Substitutions in a minibinder against FabR

A phenylalanine flanked by glutamates on a target helix marks this site, offering an aromatic surface with charged neighbours. The target is the HTH-type transcriptional repressor FabR from Shigella sonnei, and the binder has 73 residues in three helices. The structures and binding effects described here, however plausible, are computed rather than measured.

Target sequence: MGIRAQQKEKTRRSLVEAAFSQLSAERSFASLSLREVAREAGIAPTSFYRHFRDVDELGLTMVDESGLMLRQLMRQARQRIAKGGSVIRTSVSTFMEFIGNNPNAFRLLLRERSGTSAAFRAAVAREIQHFIAELADYLELENHMPRAFTEAQAEAMVTIVFSAGAEALDVGVEQRRQLEERLVLQLRMISKGAYYWYRREQEKTAIIPGNVKDE

Starting binder: NEAAFFFLLMALAFGRLVLAFELHQRRRNGEDVDDEETRERIAEESARRIYRILGVEEDGVSEEEFVRRFLRF

Computed backbone of the complex, before any changes:
Amino acid sequence: MGIRAQQKEKTRRSLVEAAFSQLSAERSFASLSLREVAREAGIAPTSFYRHFRDVDELGLTMVDESGLMLRQLMRQARQRIAKGGSVIRTSVSTFMEFIGNNPNAFRLLLRERSGTSAAFRAAVAREIQHFIAELADYLELENHMPRAFTEAQAEAMVTIVFSAGAEALDVGVEQRRQLEERLVLQLRMISKGAYYWYRREQEKTAIIPGNVKDE
Amino acid sequence: NEAAFFFLLMALAFGRLVLAFELHQRRRNGEDVDDEETRERIAEESARRIYRILGVEEDGVSEEEFVRRFLRF
């Protein structure tokens, strides 16, 4: 690869990094300024179009960069679990590490949820429901529990993960470690609680066979 | 296996959030993405890109199965 191609790729990365640095609690992707992004990257605004057709292409590239970072963390997590690590703990640790190292990538995805059009917020909420449905399907198959229990369990687990993720955005390493420990405990409690509740309901039904409730 | 399922779920979740972002940007640019055929085409293209970016093949899931699961909704 030639020096000019390497410099072009370096400039594209600088534009992506500049765009990420402008995201904050008060500033969503929809409010980014092309001129400010170019200025922070050290190039003229007209030079932006040599690298991206428009701000939308920049946004998709920012998401792709977040994906590459997530891929690295998933590979590390696979290795930790292969060495005997807990799936719940390793998954939570990977999630918290991703947020800690890439807070603006997380803001990009969730801030568009909260600070943009009602249509976009609805679209993001719908995709979260798909995530809940997939987890409920898995829990139903693996734990042999009826959908009512697995759906409630999945919704609770997903809800606290996203809540902890939002909380982790504005805290340092030590606070994220405390959030991680809290989240692992909560996920385990929800998982065991759902299982215990289901088993107890089965025992009540088994004790009174043939007794059908009208309600 | 449990671990492979969680990585698949993470990939689907990330990919579906990416799709939501992409559809939002297209609507803002005046594109009609509410047509079911158009939305499914965009979703399929996004699913294949996410499959490559996240290295989903490492979890033993084929691209075709990943796309099928991604488009299930």

That phenylalanine, FabR's Phe131, meets Leu9 and Ala13 on the binder's first helix. Substitutions always refer to the binder, and the starting design is the initial running best.

Assuming the binder acquires His24Glu + Arg28Asn + Leu54Phe, the complex is predicted to be about as stable as before. Late in helix 1, Glu24 adds a hydrogen bond to FabR's Ser117, but Asn28 gives up the salt bridge to FabR's Asp56. In helix 2, Phe54 trades target Arg71 for Met74. Gains and losses may cancel, and the starting design stays.

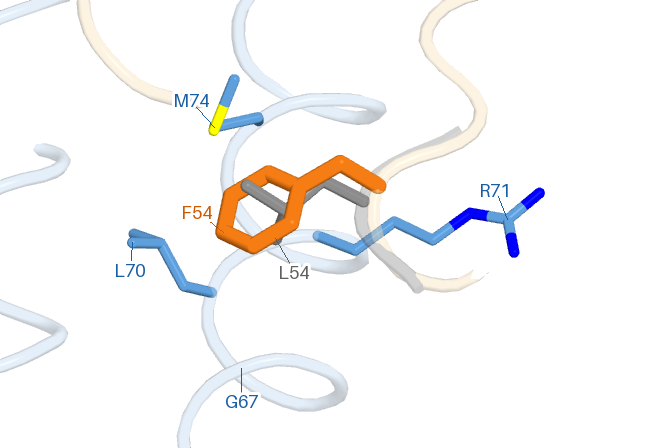
Leu54Phe beside target Gly67, Leu70, Arg71 and Met74, with the old side chain gray, the new one orange and target residues blue. These views use one predicted model apiece and draw its polar contacts as dashes; the description keeps to bonds found in a majority of the models.

Under Met10His + Arg28Phe + Arg49Lys, the interface is expected to weaken. Previously, Met10 grazes target Leu70, Met74 and Thr94, while the arginines pair with target Asp56 and Asp64. The mutant cannot be placed reliably, so a cost from losing charge at position 28 or adding polarity at position 10 is conjecture.

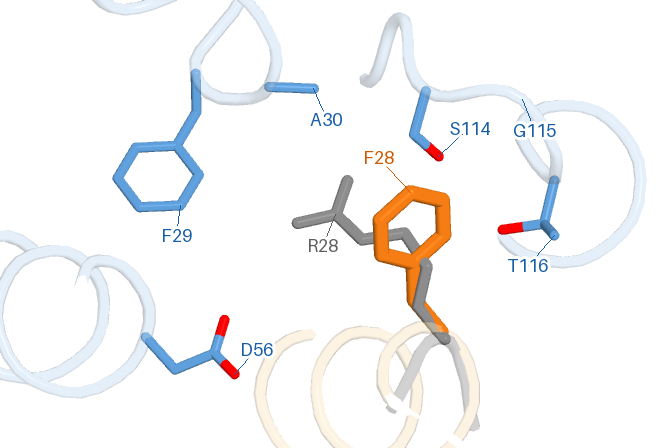
Arg28Phe with target Phe29, Ala30 and Asp56.

Val18Ala + His24Asp on the binder: predicted binding is sharply up against the running best. Ala18 only brushes target Val63, where valine rested, and Asp24 adds a hydrogen bond to target Ser117 while staying against Phe120. Binder Phe14 now reaches target Val63, and binder Leu17 reaches target Val124 and Glu127. Smaller side chains may let helix 1 settle closer, though neither substitution is isolated. Both are carried forward.

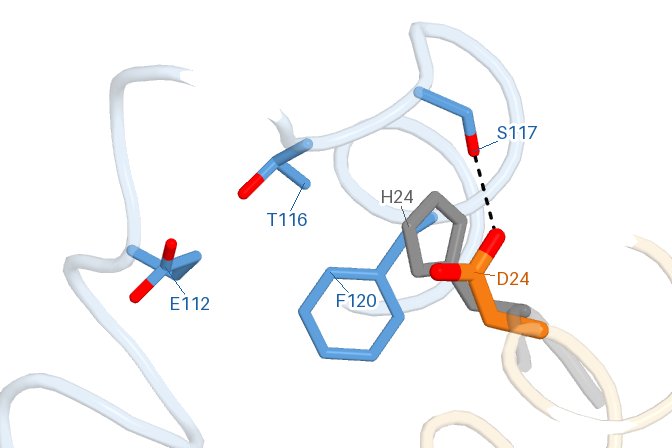
His24Asp with target Glu112, Thr116, Ser117 and Phe120.

With Met10Arg + Arg16Lys, the modelled complex is far less stable. In the running best, Met10 lies near target Leu70, and Arg16 rests on target Glu127 and pairs with Glu134. No dependable pose emerges for the mutant. A charge facing nonpolar surface could be costly, as could losing arginine's reach.

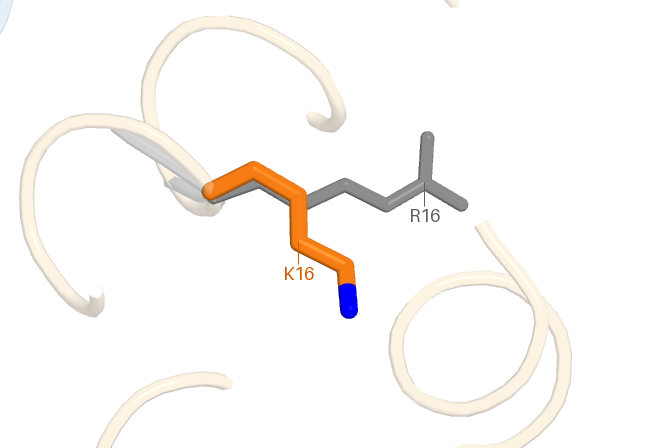
Arg16Lys, with the old binder laid onto the new pose and no target residue close enough to draw.

Under Phe14Leu + Leu54Trp, the predicted interface becomes much weaker. Phe14 had covered target Val63, Ser66, Gly67, Leu70 and Leu109, with binder Leu54 sharing the glycine and Leu70. The mutant's placement is uncertain, but leucine may underfill this patch while tryptophan crowds it.

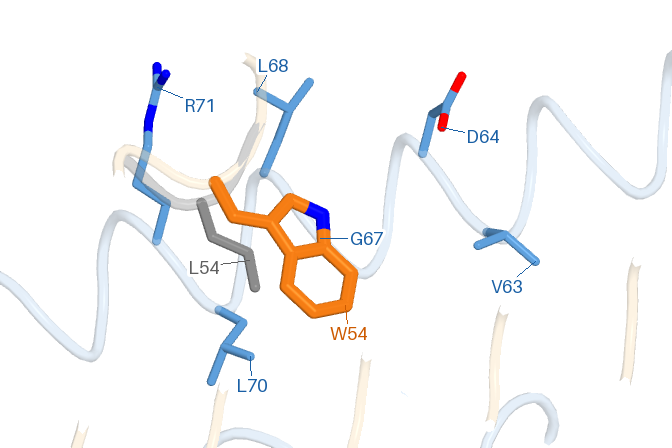
Leu54Trp with target Gly67, Leu68, Leu70 and Arg71.

Asn1Ser + Ala20Leu on the binder: computed binding is slightly up. The terminal residue skims target Tyr138 either way. In helix 1, Ala20 reached only target Phe120, whereas leucine also covers Ala123, Val124 and Glu127. This wider packing is the likelier cause, perhaps tempered by binder Leu17 losing the latter two. The mutant becomes the running best.

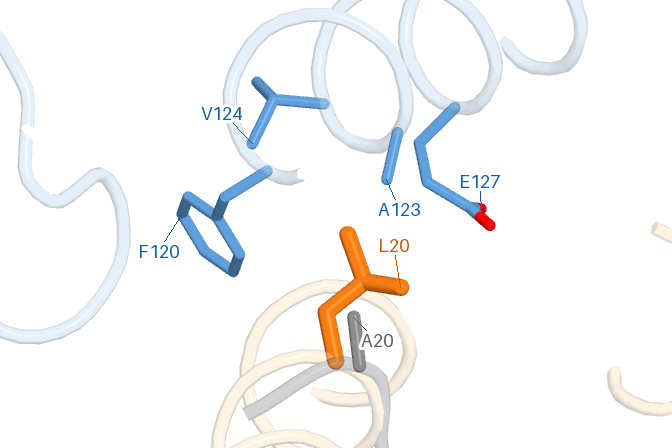
Ala20Leu with target Phe120, Ala123, Val124 and Glu127.

Assuming the binder acquires Glu2Lys + Leu12Met + Arg52Gln, the predicted complex is probably less stable. Lys2 loosens the glutamate's contact with target Val87. Met12 remains marginal at target Phe131, and Gln52 preserves the backbone hydrogen bond with target Arg71. Binder Leu9 and Leu20 lose some packing, but no single cause stands out.

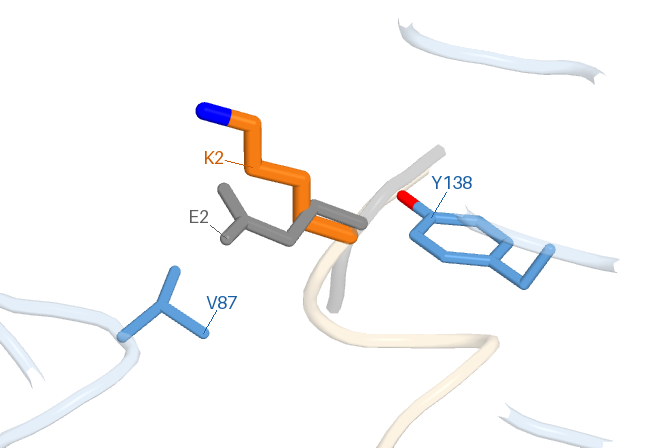
Glu2Lys with target Val87 and Tyr138.

Under Ser1Met + Phe21Trp, the interface is computed to weaken. Met1 settles against target Tyr138. Trp21 keeps the phenylalanine's pocket, including target Phe29, Leu60 and Val63, and adds a hydrogen bond to the backbone of target Leu108. These gains do not explain the decline, although binder Phe14 losing target Val63 suggests that the larger ring disturbs nearby packing.

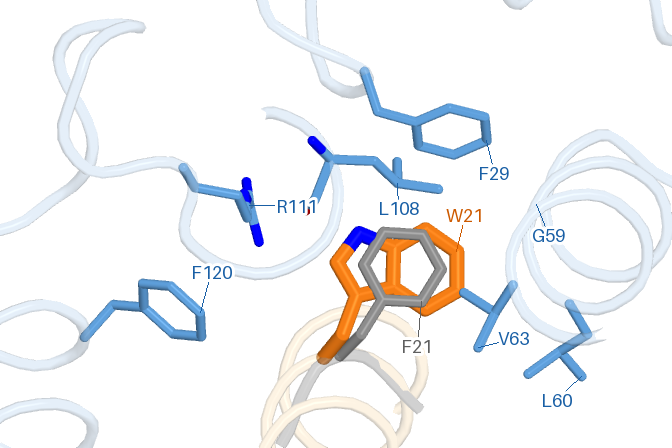
Phe21Trp among target Phe29, Leu60, Val63 and Leu108.

Ala13Phe + Gln25Met on the binder: predicted binding is flat. Phe13 extends beyond target Phe131 to Leu110, Glu127, Ile128 and Phe162. Met25 exchanges a hydrogen bond to target Asp56 for packing against Phe29, Gly59 and Leu60. Contacts lost by binder Met10, Phe14 and Arg16 may offset the added surface, and neither substitution is kept.

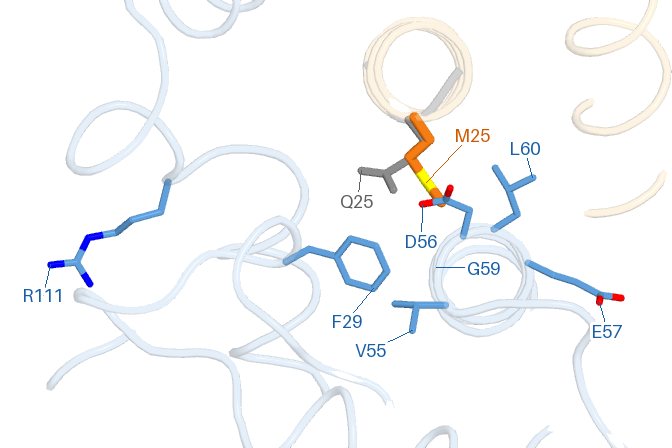
Gln25Met with target Phe29, Asp56, Gly59 and Leu60.

With Asp24His + Gln25Met, the complex is expected to be about as stable as before. His24 leans on target Phe120 in place of aspartate's current salt bridge to target Arg111. Met25 again drops the hydrogen bond to target Asp56, which binder Arg28 now pairs with, possibly in compensation. Asp24 thus appears dispensable, although the running best retains it.

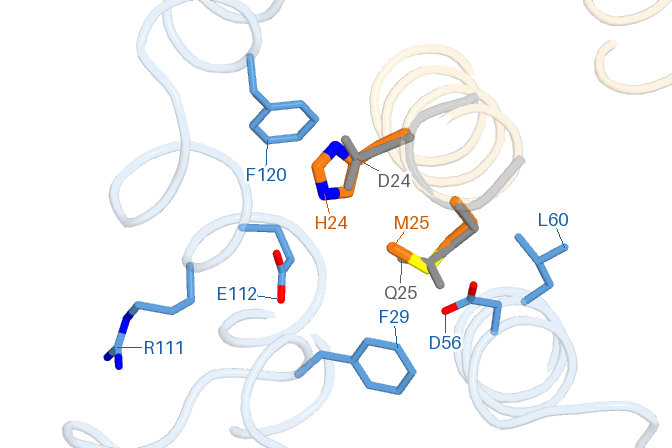
Gln25Met and Asp24His with target Phe29, Asp56, Arg111 and Phe120.

Under Ala3Phe + Leu20Ala + Ser46Ala, the modelled interface becomes much weaker. Phe3 keeps target Ile81 and adds Thr90, while position 46 has no lasting target contact either way. Ala20 surrenders the packing around target Phe120 and Val124. Since leucine arrived with only a slight gain, the other substitutions may contribute, for instance by Phe3 displacing binder Phe7 from target Ile81.

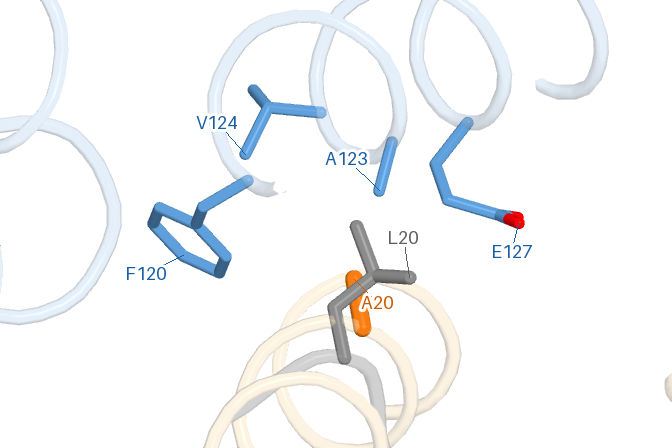
Leu20Ala with target Phe120, Ala123, Val124 and Glu127.

Phe6Lys + Leu9Arg on the binder: predicted binding is sharply down. Lys6 meets target Val87, whereas phenylalanine grazed Ser91, and Arg9 scarcely reaches target Phe131, where leucine had packed. Both put charge on the hydrophobic face of helix 1, where shedding water is likely expensive.

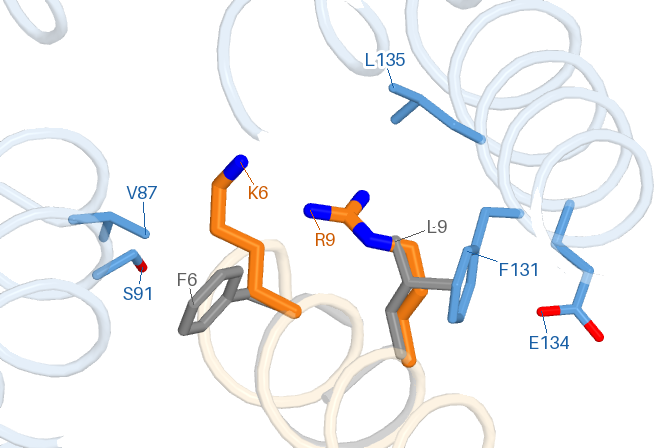
Phe6Lys and Leu9Arg with target Val87, Ser91, Phe131 and Leu135.

Assuming the binder acquires Met10Phe + Leu54Phe, the computed complex is less stable. Phe10 adds target Ser91 to Met74 and Thr94, and Phe54 adds target Met74 to Gly67 and Leu70. Meanwhile, binder Leu9 and Arg16 leave target Phe131. Two rings converging on one methionine may shift the helix.

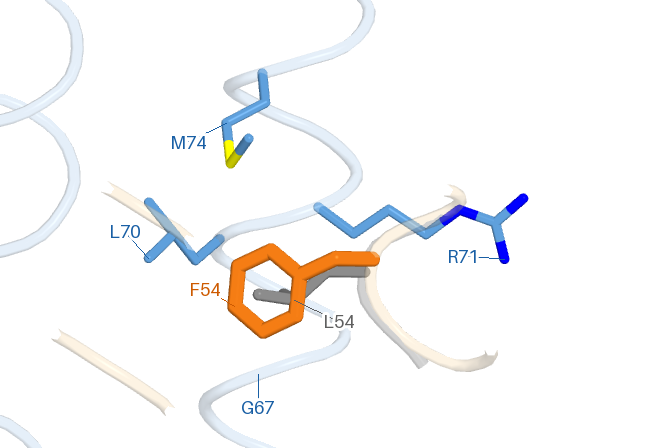
Leu54Phe with target Gly67, Leu70, Arg71 and Met74.

Under Arg52Lys + Ser62Thr, the interface is predicted to weaken. Lys52 retains the backbone hydrogen bond with target Arg71, and loop position 62 makes no persistent contact before or after. Binder Leu20, Phe21 and Gln25 lose some packing, but the substituted residues' own contacts offer no explanation.

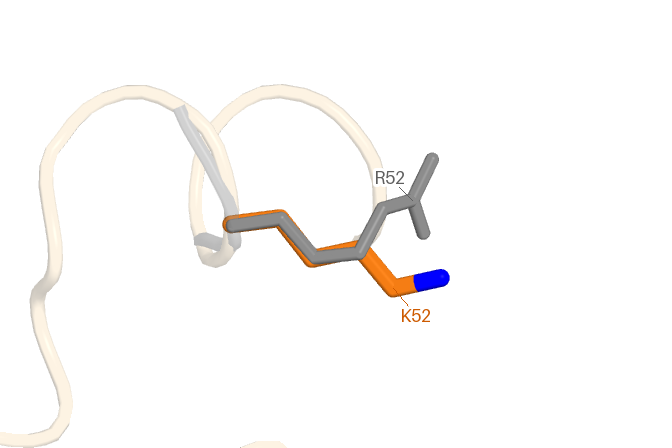
Arg52Lys, with no target residue near enough to draw.

Phe5Arg + Ala18Phe + Asp59Trp on the binder: modelled binding is far down. Arg5 gains a salt bridge to target Glu142 but leaves Leu135. Phe18 puts bulk against target Leu60 and Val63, and Trp59 replaces the loop's salt bridge to target Arg78 with packing there and on Met74. Binder Ala3 and Leu9 lose their contacts, suggesting a poorly seated helix, though the blame cannot be divided.

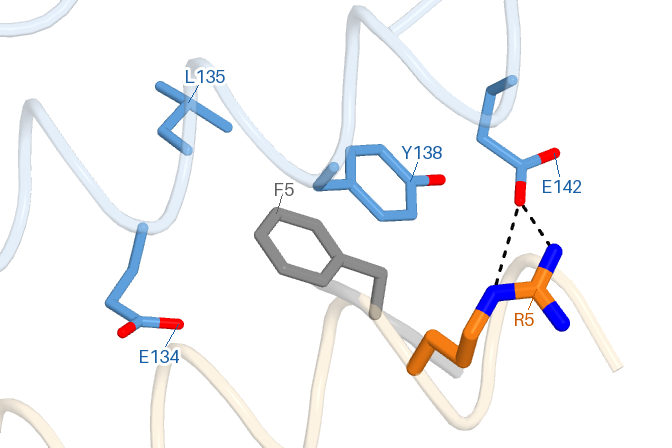
Phe5Arg with target Leu135, Tyr138 and Glu142.

With Phe21Ser + Gln25Glu, the complex is expected to be far less stable. Both new side chains find target Arg111, but serine vacates the pocket lined by target Phe29, Leu60, Val63 and Leu108. Glu25 places negative charge beside target Asp56, glutamine's hydrogen-bond partner. Lost burial and repulsion plausibly outweigh the new polar bonds.

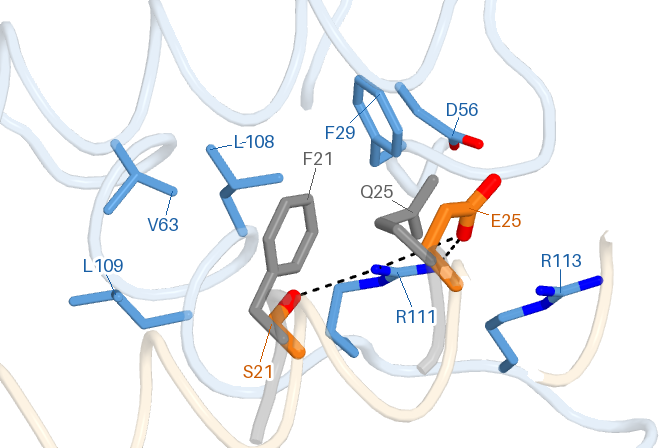
Phe21Ser and Gln25Glu with target Phe29, Asp56, Val63 and Arg111.

Under Ile50Leu + Asp59Ser + Phe66Tyr, the predicted interface becomes stronger. Ser59 holds target Arg78 by a hydrogen bond instead of a salt bridge, and binder Arg72 gains a salt bridge to target Asp137. Positions 50 and 66, in helices 2 and 3, have no sustained target contact and may act through the binder's own packing. The contacts leave the cause unresolved, and all three are kept.

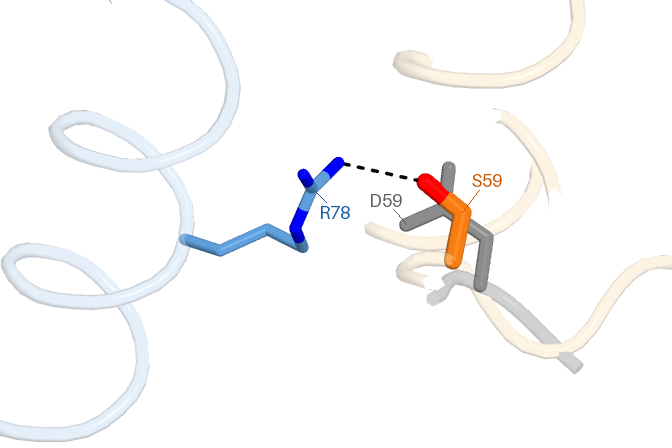
Asp59Ser with target Arg78.

The overall best carries Asn1Ser + Val18Ala + Ala20Leu + His24Asp + Ile50Leu + Asp59Ser + Phe66Tyr. It has a confidently modelled interface and is predicted to bind far better than the start.

Final binder: SEAAFFFLLMALAFGRLALLFELDQRRRNGEDVDDEETRERIAEESARRLYRILGVEESGVSEEEYVRRFLRF

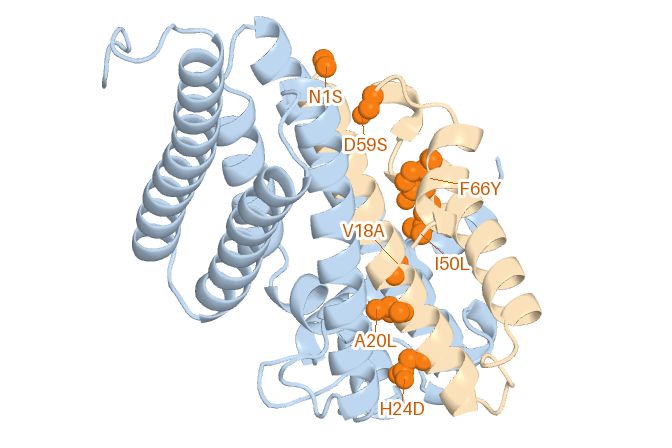
The final complex, with the target pale blue, the binder pale orange and side chains that differ from the start as orange spheres.

The predictions favor a hydrophobic first helix with closely fitted side chains. Binder Phe5 lies on target Leu135 and Tyr138, binder Phe7 on target Met74 and Ile81, and binder Leu9 on target Phe131. Further along, they favor phenylalanine at 14 over target Gly67, small alanine at 18, leucine at 20 against target Phe120 and Val124, and phenylalanine at 21 beside target Phe29. Binder Met10, Leu17, Ile53 and Leu54 complete the nonpolar surface.

Around it, the favored design pairs binder Glu58 and Ser59 with target Arg78, and binder Arg16, Arg69 and Arg72 with the acidic stretch from target Glu127 to Asp137. Binder position 24 tolerates aspartate or histidine, and 25 a neutral glutamine or methionine. The predictions disfavor mutants with positive charge at binder positions 5, 6, 9 or 10, extra bulk at 3, 10 or 18, tryptophan at 21 or 54, smaller residues at 14, 20 or 21, or an acid at 25. Because substitutions came in groups, each preference remains an inference.